# Mutating a minibinder against a LiaF-like domain

A phenylalanine on a target helix stood out at this site, its ring meeting several binder side chains beside a run of other nonpolar residues. The target was the cell wall-active antibiotics response LiaF-like C-terminal domain-containing protein from Actinomycetes, possibly just one domain of it.

Target sequence: MNSSISTTRTAADAAAEPVRLHVDHNAVKRLGNWTSADRFEVRARRGSVVLDLRSAQLPAGELVVDLDLDRALVKLLLPDDAVVDQRDIAWSGSGKVKDSVGQHNARKNKDAEPAADVRRVRLTGRIHSGEVRVARGGVAMLAAMFSREYVEDVKQARREGTWPTVDDPTRAPKNA

Starting 64-residue minibinder: NELKEYFRRALRIFRKYLSPLIEDEENRELYYRAERNLILMINSDDKKEIKRYKKEFKKVFPQL

Predicted starting complex, target first:
């Protein structure tokens, strides 16, 4: 009998390892199926970051994005019906969270309550003269398609006989 | 060519997901203007024109 207790790694253990992004006078895009983490730390100074959080590989439950921005832009690509909680952001200087047309259409249907399994994203940390832009659903898909990353994704998918994922990371994997 | 296939796919996605904007008179003109620029990108062989049409589409796209 093995006397050491084998501890099953839980979703909480995986959540303790955040993805950390640091951008200074630069632009970084993480598109498609680039991660399976549920915590993100973004430090950006005079730069921009695009985080694609549409992937089916992301854990169930709330995603947490901890921001430390100074004159920086963060764009989030989300499912159409995602719920964004910005209450925990400490703002200084000018800036705001700007949301996409997809949310506008969803809000016109006021009888729709968020389903229990809807994607939830909590924004926290601090923003010094910065902005967060949310692109949802089809707008997010179009935004991803207007990227160099998508062009390269299509080329690689063709070479490998697979499907591109940057436009729609919820697409089922190709199985032979 | 591959670039035109990319634009045709974008037009199909645009029509599928952004067509609800037509329901709102105020957004209807924005929808058709954006659609026209995608169609112009598909039908152009001139990189300079394509870049111009892409810029015009993006002016409407972030507002939508």
């Amino acid at each position: 009998m093995n006397s050491s207790i084998s501890t099953t790694r839980t979703a909480a253990d995986a959540a303790a390892e955040p993805v950390r992004l640091h951008v200074d006078h630069n632009a970084v895009k993480r598109l498609g199926n680039w991660t399976s983490a549920d915590r993100f730390e973004v430090r950006a100074r005079r730069g921009s970051v695009v985080l694609d959080l549409r992937s089916a590989q992301l854990p169930a439950g709330e995603l947490v994005v901890d921001l430390d921005l100074d004159r920086a832009l963060v764009k989030l690509l989300l499912p159409d019906d995602a719920v964004v909680d910005q209450r925990d952001i400490a703002w200084s200087g000018s800036g705001k969270v700007k949301d996409s047309v997809g949310q506008h259409n969803a809000r016109k249907n006021k009888d729709a309550e968020p389903a229990a399994d809807v994607r939830r994203v909590r924004l926290t940390g601090r923003i010094h003269s910065g902005e967060v832009r949310v692109a949802r659903g089809g707008v997010a898909m179009l935004a991803a398609m207007f990227s160099r990353e998508y062009v390269e994704d299509v080329k690689q998918a063709r070479r490998e006989g697979t499907w591109p994922t940057v436009d729609d990371p919820t697409r089922a994997p190709k199985n032979a | 060519n591959e670039l035109k296939e990319y634009f045709r796919r974008a037009l199909r996605i645009f029509r599928k997901y952004l067509s609800p904007l037509i329901e709102d008179e105020e957004n209807r003109e924005l929808y058709y203007r954006a659609e026209r620029n995608l169609i112009l990108m598909i039908n152009s062989d001139d990189k300079k024109e394509i870049k111009r049409y892409k810029k015009e589409f993006k002016k409407v796209f972030p507002q939508l």

All structures and binding changes were computed predictions, and none was measured at the bench.

In the starting model, binder helix 1 laid I13, F14, Y17 and L18 along the target stretch from G138 to M145. From binder helix 3, K54, F57 and K58 gathered around the target's phenylalanine, F146. Binder E2 and R9 formed salt bridges with target R158 and D167, respectively. Each design was made by mutating the best binder so far, called the reference, and was compared with it.

## Design 1

Mutant: L to H at position 64; predicted classification: affinity-reducing. The binder's terminal leucine had only grazed target S100, and the histidine variant could not be placed reliably. So slight a contact did not explain the loss, and the starting design remained the reference.

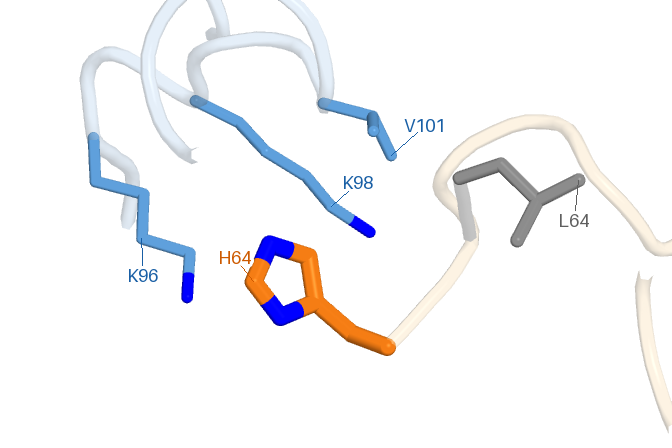
L to H at position 64, overlaid on the earlier pose near target K96, K98 and V101, with the old side chain gray, the new one orange and target residues blue. Here and below, any dashes link polar atoms that lie close in one sampled model; a bond that most other predictions lack is treated as absent in the text.

## Design 2

Following I to H at position 13, the target was predicted to be bound less well than by the reference. The isoleucine, on helix 1, had nestled against target M141, L142 and M145, whereas the variant had no dependable pose. A polar imidazole probably suited this greasy patch poorly. Isoleucine stayed.

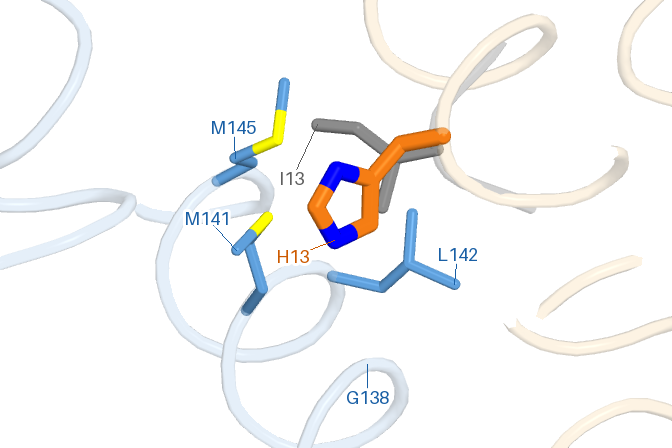
I to H at position 13, overlaid on the earlier pose with target G138, M141, L142 and M145.

## Design 3

With Y to F at position 6, the modelled binder held the target far more firmly. The helix 1 tyrosine had rested on target Y150 and hydrogen-bonded to the backbone of target M145. Phenylalanine gave up that bond and packed against target M145, F146 and Y150 together.

Removing the hydroxyl plausibly let the ring settle among these nonpolar side chains. A hydrogen bond does not always repay the cost of taking a polar group out of water. This design became the reference.

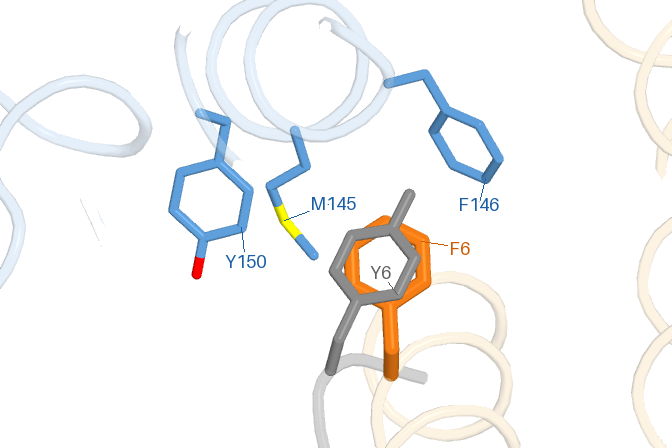
Y to F at position 6, with target M145, F146 and Y150.

## Design 4

For the variant with P to L at position 20, E to T at position 23 and Q to E at position 63, predicted affinity fell sharply. On binder helix 1, P20 had leaned on target H104 and E23 had brushed it. On helix 3, the backbone of Q63 had hydrogen-bonded to target K98. No trustworthy pose emerged, and the loss could not be assigned to one mutation. All three were dropped.

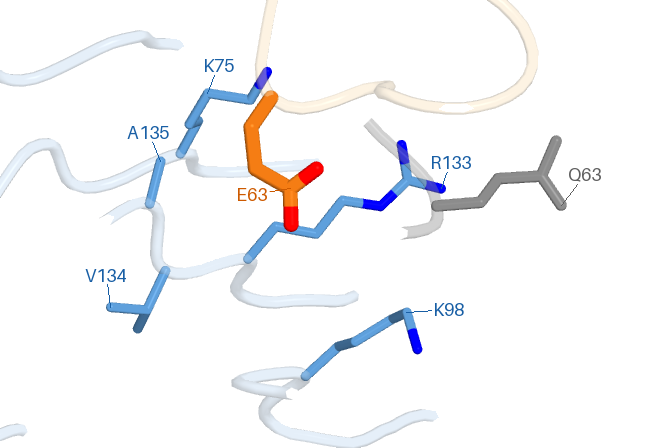
Q to E at position 63, overlaid on the earlier pose near target K75, K98 and R133.

## Design 5

F to S at position 57 greatly weakened predicted binding. This helix 3 ring had lain against target L142 and F146, and without it the binder's placement was uncertain. Small, polar serine presumably could not cover the same hydrophobic surface. The reference was unchanged.

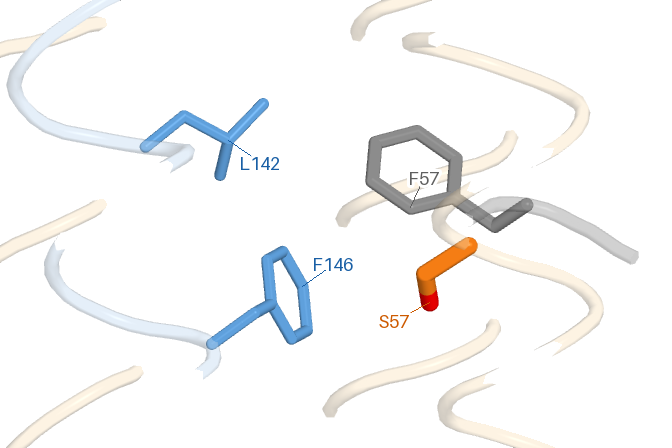
F to S at position 57, with target L142 and F146.

## Design 6

The call for L to M at position 21 was that predicted binding went down. The helix 1 leucine had touched target S100 and H104, but methionine found no lasting partner and the pose shifted. Binder I13 traded target G138 for L142, binder Y17 reached target M141, and binder Q63 hydrogen-bonded to target S100. Binder F61, however, left target L142 and A143. The more flexible side chain may have braced this end of the helix less well. Leucine was kept.

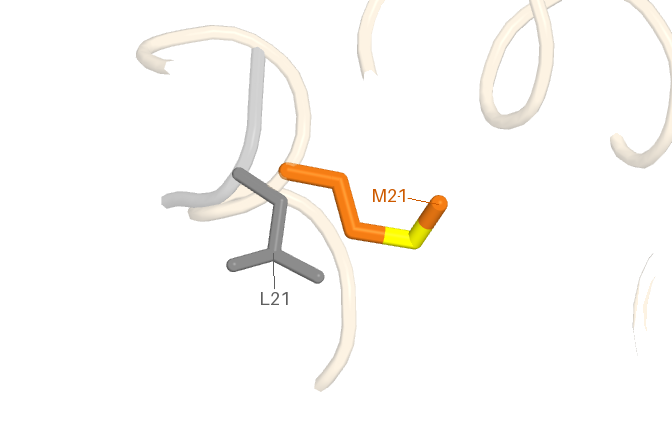
L to M at position 21, with the old binder overlaid on the new pose and no target residue near enough to draw.

## Design 7

Mutant: P to D at position 62; predicted classification: strongly affinity-enhancing. Proline, near the end of helix 3, had scarcely reached target K75 and R133. Aspartate formed salt bridges with both, and its backbone hydrogen-bonded to R133. Placing a carboxylate beside two positive side chains was the likeliest source of the gain, although releasing proline's backbone constraint may also have helped. This design, carrying F6 and D62, became the reference.

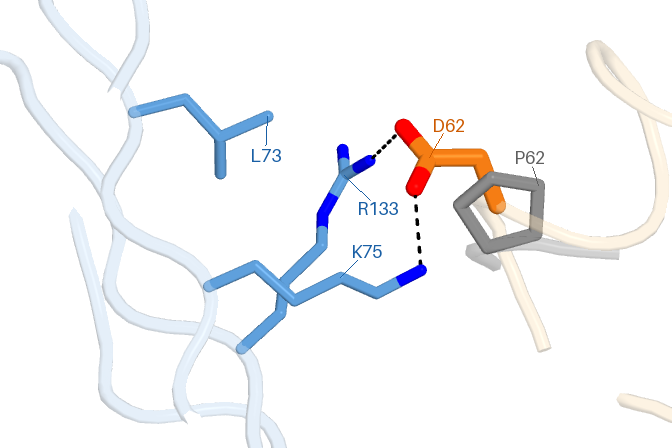
P to D at position 62, with target L73, K75 and R133.

## Design 8

Following N to Y at position 27, A to G at position 34 and F to L at position 61, the target was expected to be bound better than by the reference. On binder helix 2, N27 had skimmed target K98 and S100, while the larger Y27 packed against target S100 and H104. Position 34 had no stable target contact in either form. On helix 3, F61 had covered target V139, L142 and A143, of which leucine kept only L142.

Elsewhere, binder D24 gained a hydrogen bond to target H104, binder E26 a salt bridge to target R107, and binder K58 a hydrogen bond to the backbone of target F146. Binder P20 drew back from target H104, and binder L21 from target S100 and V101. The rearrangement around H104 may have driven the gain, but no mutation was tested alone. All three entered the new reference.

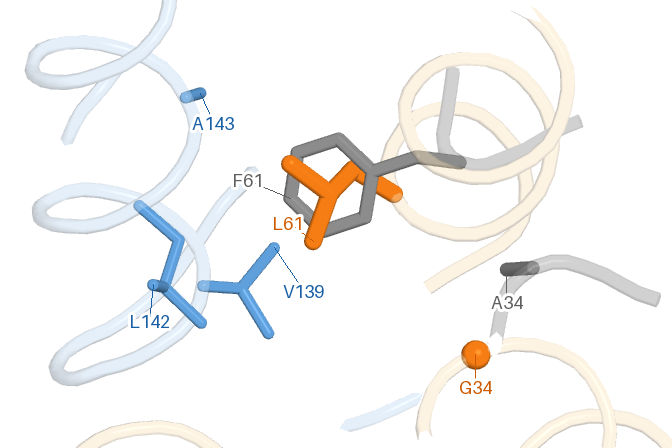
F to L at position 61 and A to G at position 34, with target V139, L142 and A143.

## Design 9

With P to E at position 20, the modelled binder held the target about as firmly as before. Proline had lightly touched target H104 and K108. Glutamate made a salt bridge with K108, but the backbone hydrogen bond between binder L64 and target V101 disappeared. The two changes may have offset each other, and the mutation was not kept.

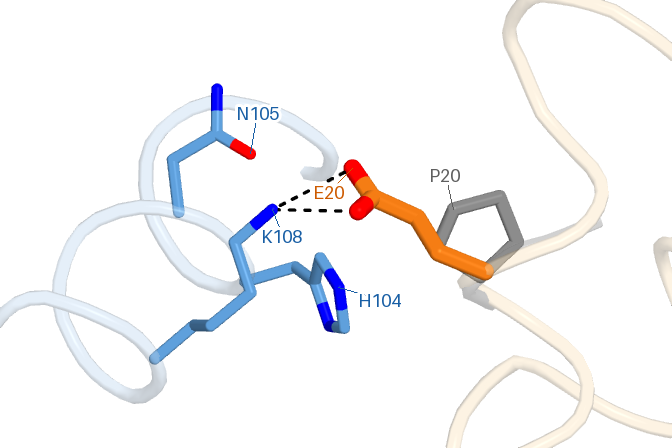
P to E at position 20, with target H104, N105 and K108.

## Design 10

For the variant with A to G at position 10, L to F at position 61 and Q to L at position 63, computed affinity fell steeply. A10, on binder helix 1, had sat against target F146, whereas glycine only grazed target L142 and M145. Binder F61 added target A143 to its L142 contact, and the backbone bond from position 63 moved from target S100 to K98.

Binder D62 regained a salt bridge to target R133 that the reference had lost. However, binder E26, Y27 and L64 lost their links to target R107, H104 and V101, respectively. Glycine could have cost both packing and helix stability, but its share was not isolated. The reference stood.

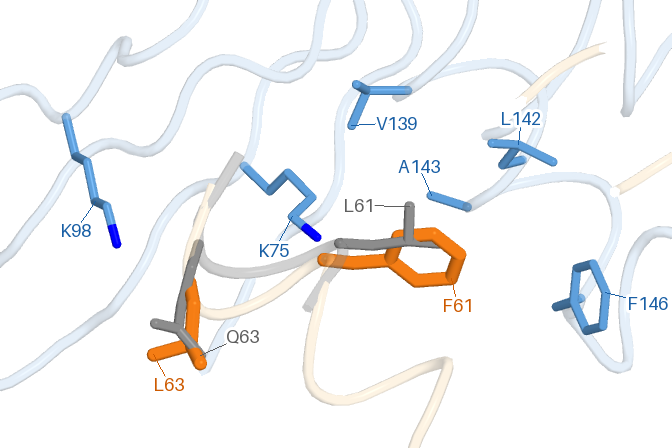
L to F at position 61 and Q to L at position 63, with target K98, L142, A143 and F146.

## Design 11

Y to N at position 17 left predicted binding essentially unchanged. Both side chains lay against target G138 from helix 1, suggesting that contact with this glycine did not require an aromatic ring. The reference kept tyrosine.

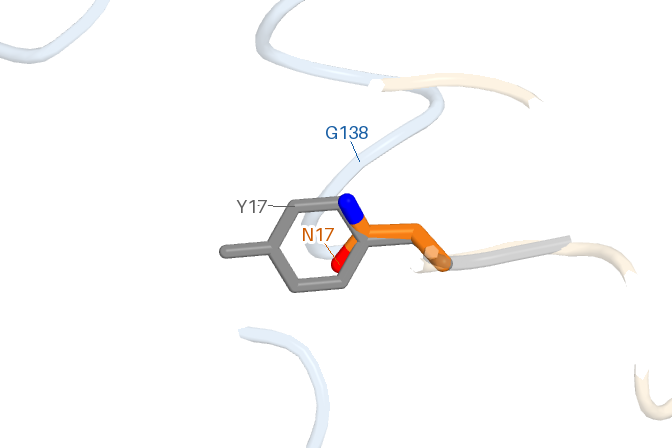
Y to N at position 17, with target G138.

## Design 12

The call for F to W at position 14, L to N at position 21 and F to I at position 57 was that modelled binding went down. Binder W14 still met target L142, and binder I57 still met target F146. At position 21, packing against target H104 gave way to glancing contacts with target V101, H104 and N105.

Binder L18 picked up target G138 and L142, and binder Y27 reached target V101. Against that, binder F7 lost target F146, and binder D24 lost its hydrogen bond to target H104 and its salt bridge to target R107. These losses may have outweighed the gains, though no single mutation could be blamed. None was kept.

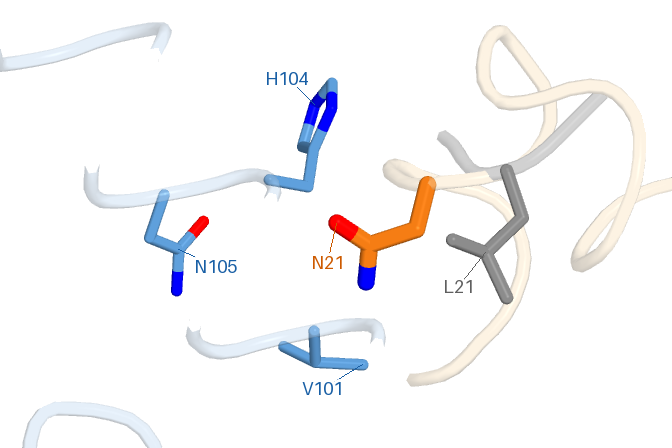
L to N at position 21, with target V101, H104 and N105.

## Design 13

Mutant: F to Y at position 14; predicted classification: roughly affinity-neutral. Either ring on helix 1 rested against target L142, and binder L18 gained a contact with target G138. Unlike at position 6, a hydroxyl seemed to matter little here. Phenylalanine stayed.

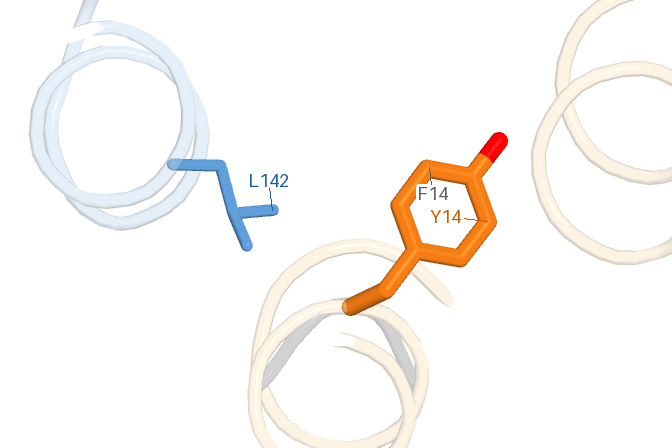
F to Y at position 14, with target L142.

## Design 14

Following I to M at position 13, D to S at position 24 and D to S at position 62, the target was predicted to be bound more weakly. Methionine retained target M141 but lost L142 and M145. In the binder's loop, D24 had engaged target H104 and R107, while serine merely brushed H104. Binder S62 had a backbone hydrogen bond to target K98 in place of the salt bridge to target K75.

Binder Y17 gained target M141, but binder L21 and Q63 parted from target H104 and S100, respectively. Thinner hydrophobic packing and the removal of two carboxylates were both plausible causes, and could not be separated. The design was set aside.

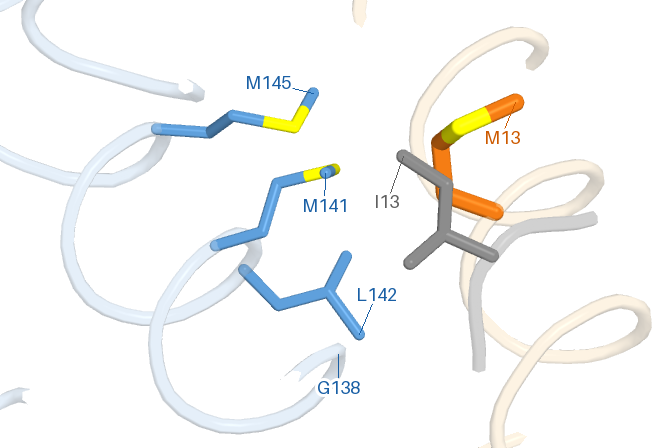
I to M at position 13, with target G138, M141, L142 and M145.

## Design 15

With K to E at position 54, the binder was predicted to hold the target about as firmly as the reference did. Both helix 3 side chains leaned on target F146. Since reversing the charge made little difference, the contact probably relied on their methylene groups. Lysine was retained.

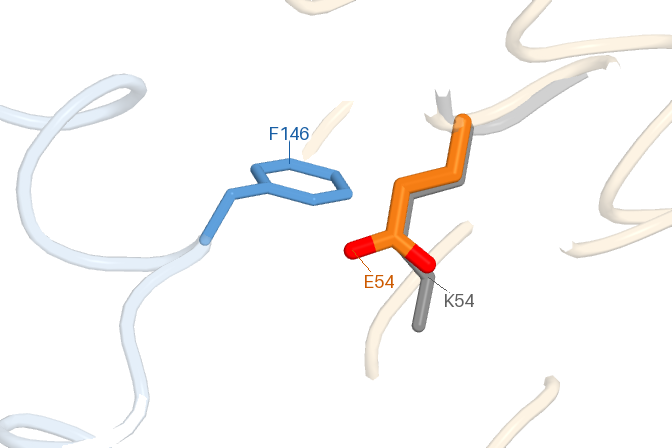
K to E at position 54, with target F146.

## Design 16

For the variant with L to V at position 61, computed affinity stayed about level. Valine touched target A143 instead of L142, binder F57 picked up target L142, and binder L64 lost its backbone bond to target V101. The nearby ring may have compensated for the shorter side chain. The reference kept leucine.

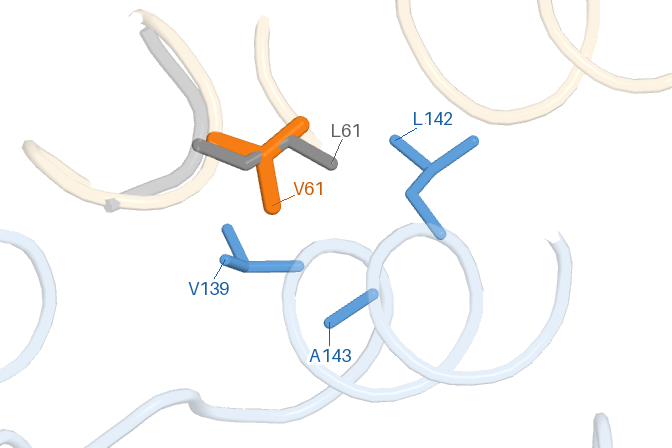
L to V at position 61, with target V139, L142 and A143.

## Design 17

L to F at position 21 left expected binding about the same. The ring preserved the contact with target H104 and added target V101. Unlike methionine in an earlier reference, phenylalanine apparently filled leucine's role, but the added contact brought no clear benefit. It was not carried forward.

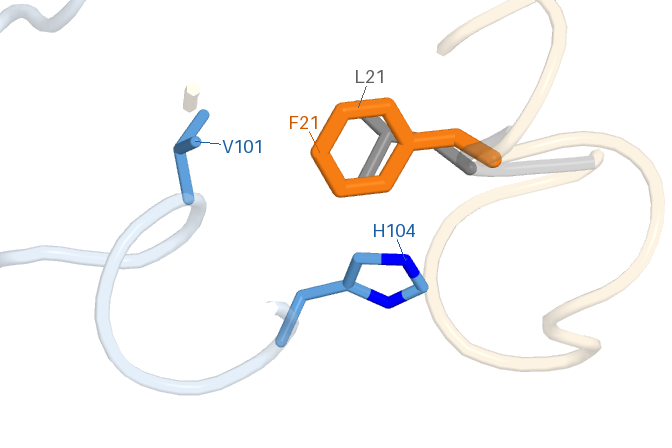
L to F at position 21, with target V101 and H104.

## The overall best

Design 8 was the best overall, with a confidently modelled interface and far better predicted binding than the start. It carried Y to F at position 6, N to Y at position 27, A to G at position 34, F to L at position 61 and P to D at position 62.

Final sequence: NELKEFFRRALRIFRKYLSPLIEDEEYRELYYRGERNLILMINSDDKKEIKRYKKEFKKVLDQL

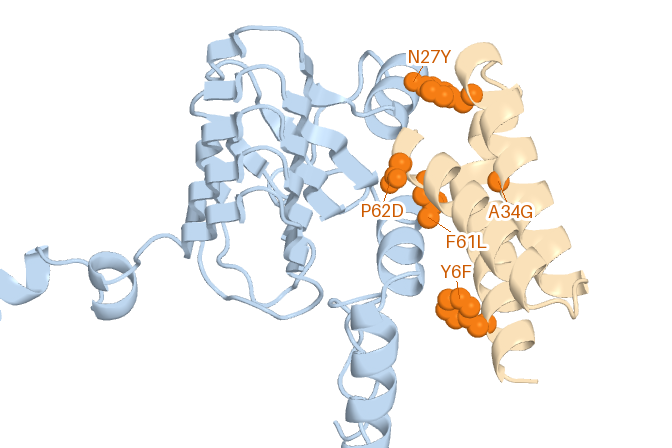
The final complex, with the target pale blue, the binder pale orange and side chains that differ from the start as orange spheres.

## What the predictions favored

The predictions favored a nonpolar binder face over target M141, L142, M145 and F146. The clearest evidence supported phenylalanine at binder positions 6 and 57 and isoleucine at 13, with F7, A10 and M41 also surrounding the target's F146 in the final model.

Around that core, they favored acidic side chains facing the target's basic ones, above all aspartate at binder position 62 near target K75. Binder D24, E26 and Y27 covered the region of target S100, H104 and R107, though support for them came only from contacts and combined mutations. Binder position 21 accepted leucine or phenylalanine, 14 phenylalanine or tyrosine, and 61 leucine or valine, while 17 and 54 tolerated quite different side chains.

The predictions argued against tyrosine at binder position 6, polar replacements at 13 or 57, methionine at 21 and histidine at 64. Glycine at 10 and replacements of glutamine at 63 also warranted caution, although they were tested only alongside other mutations.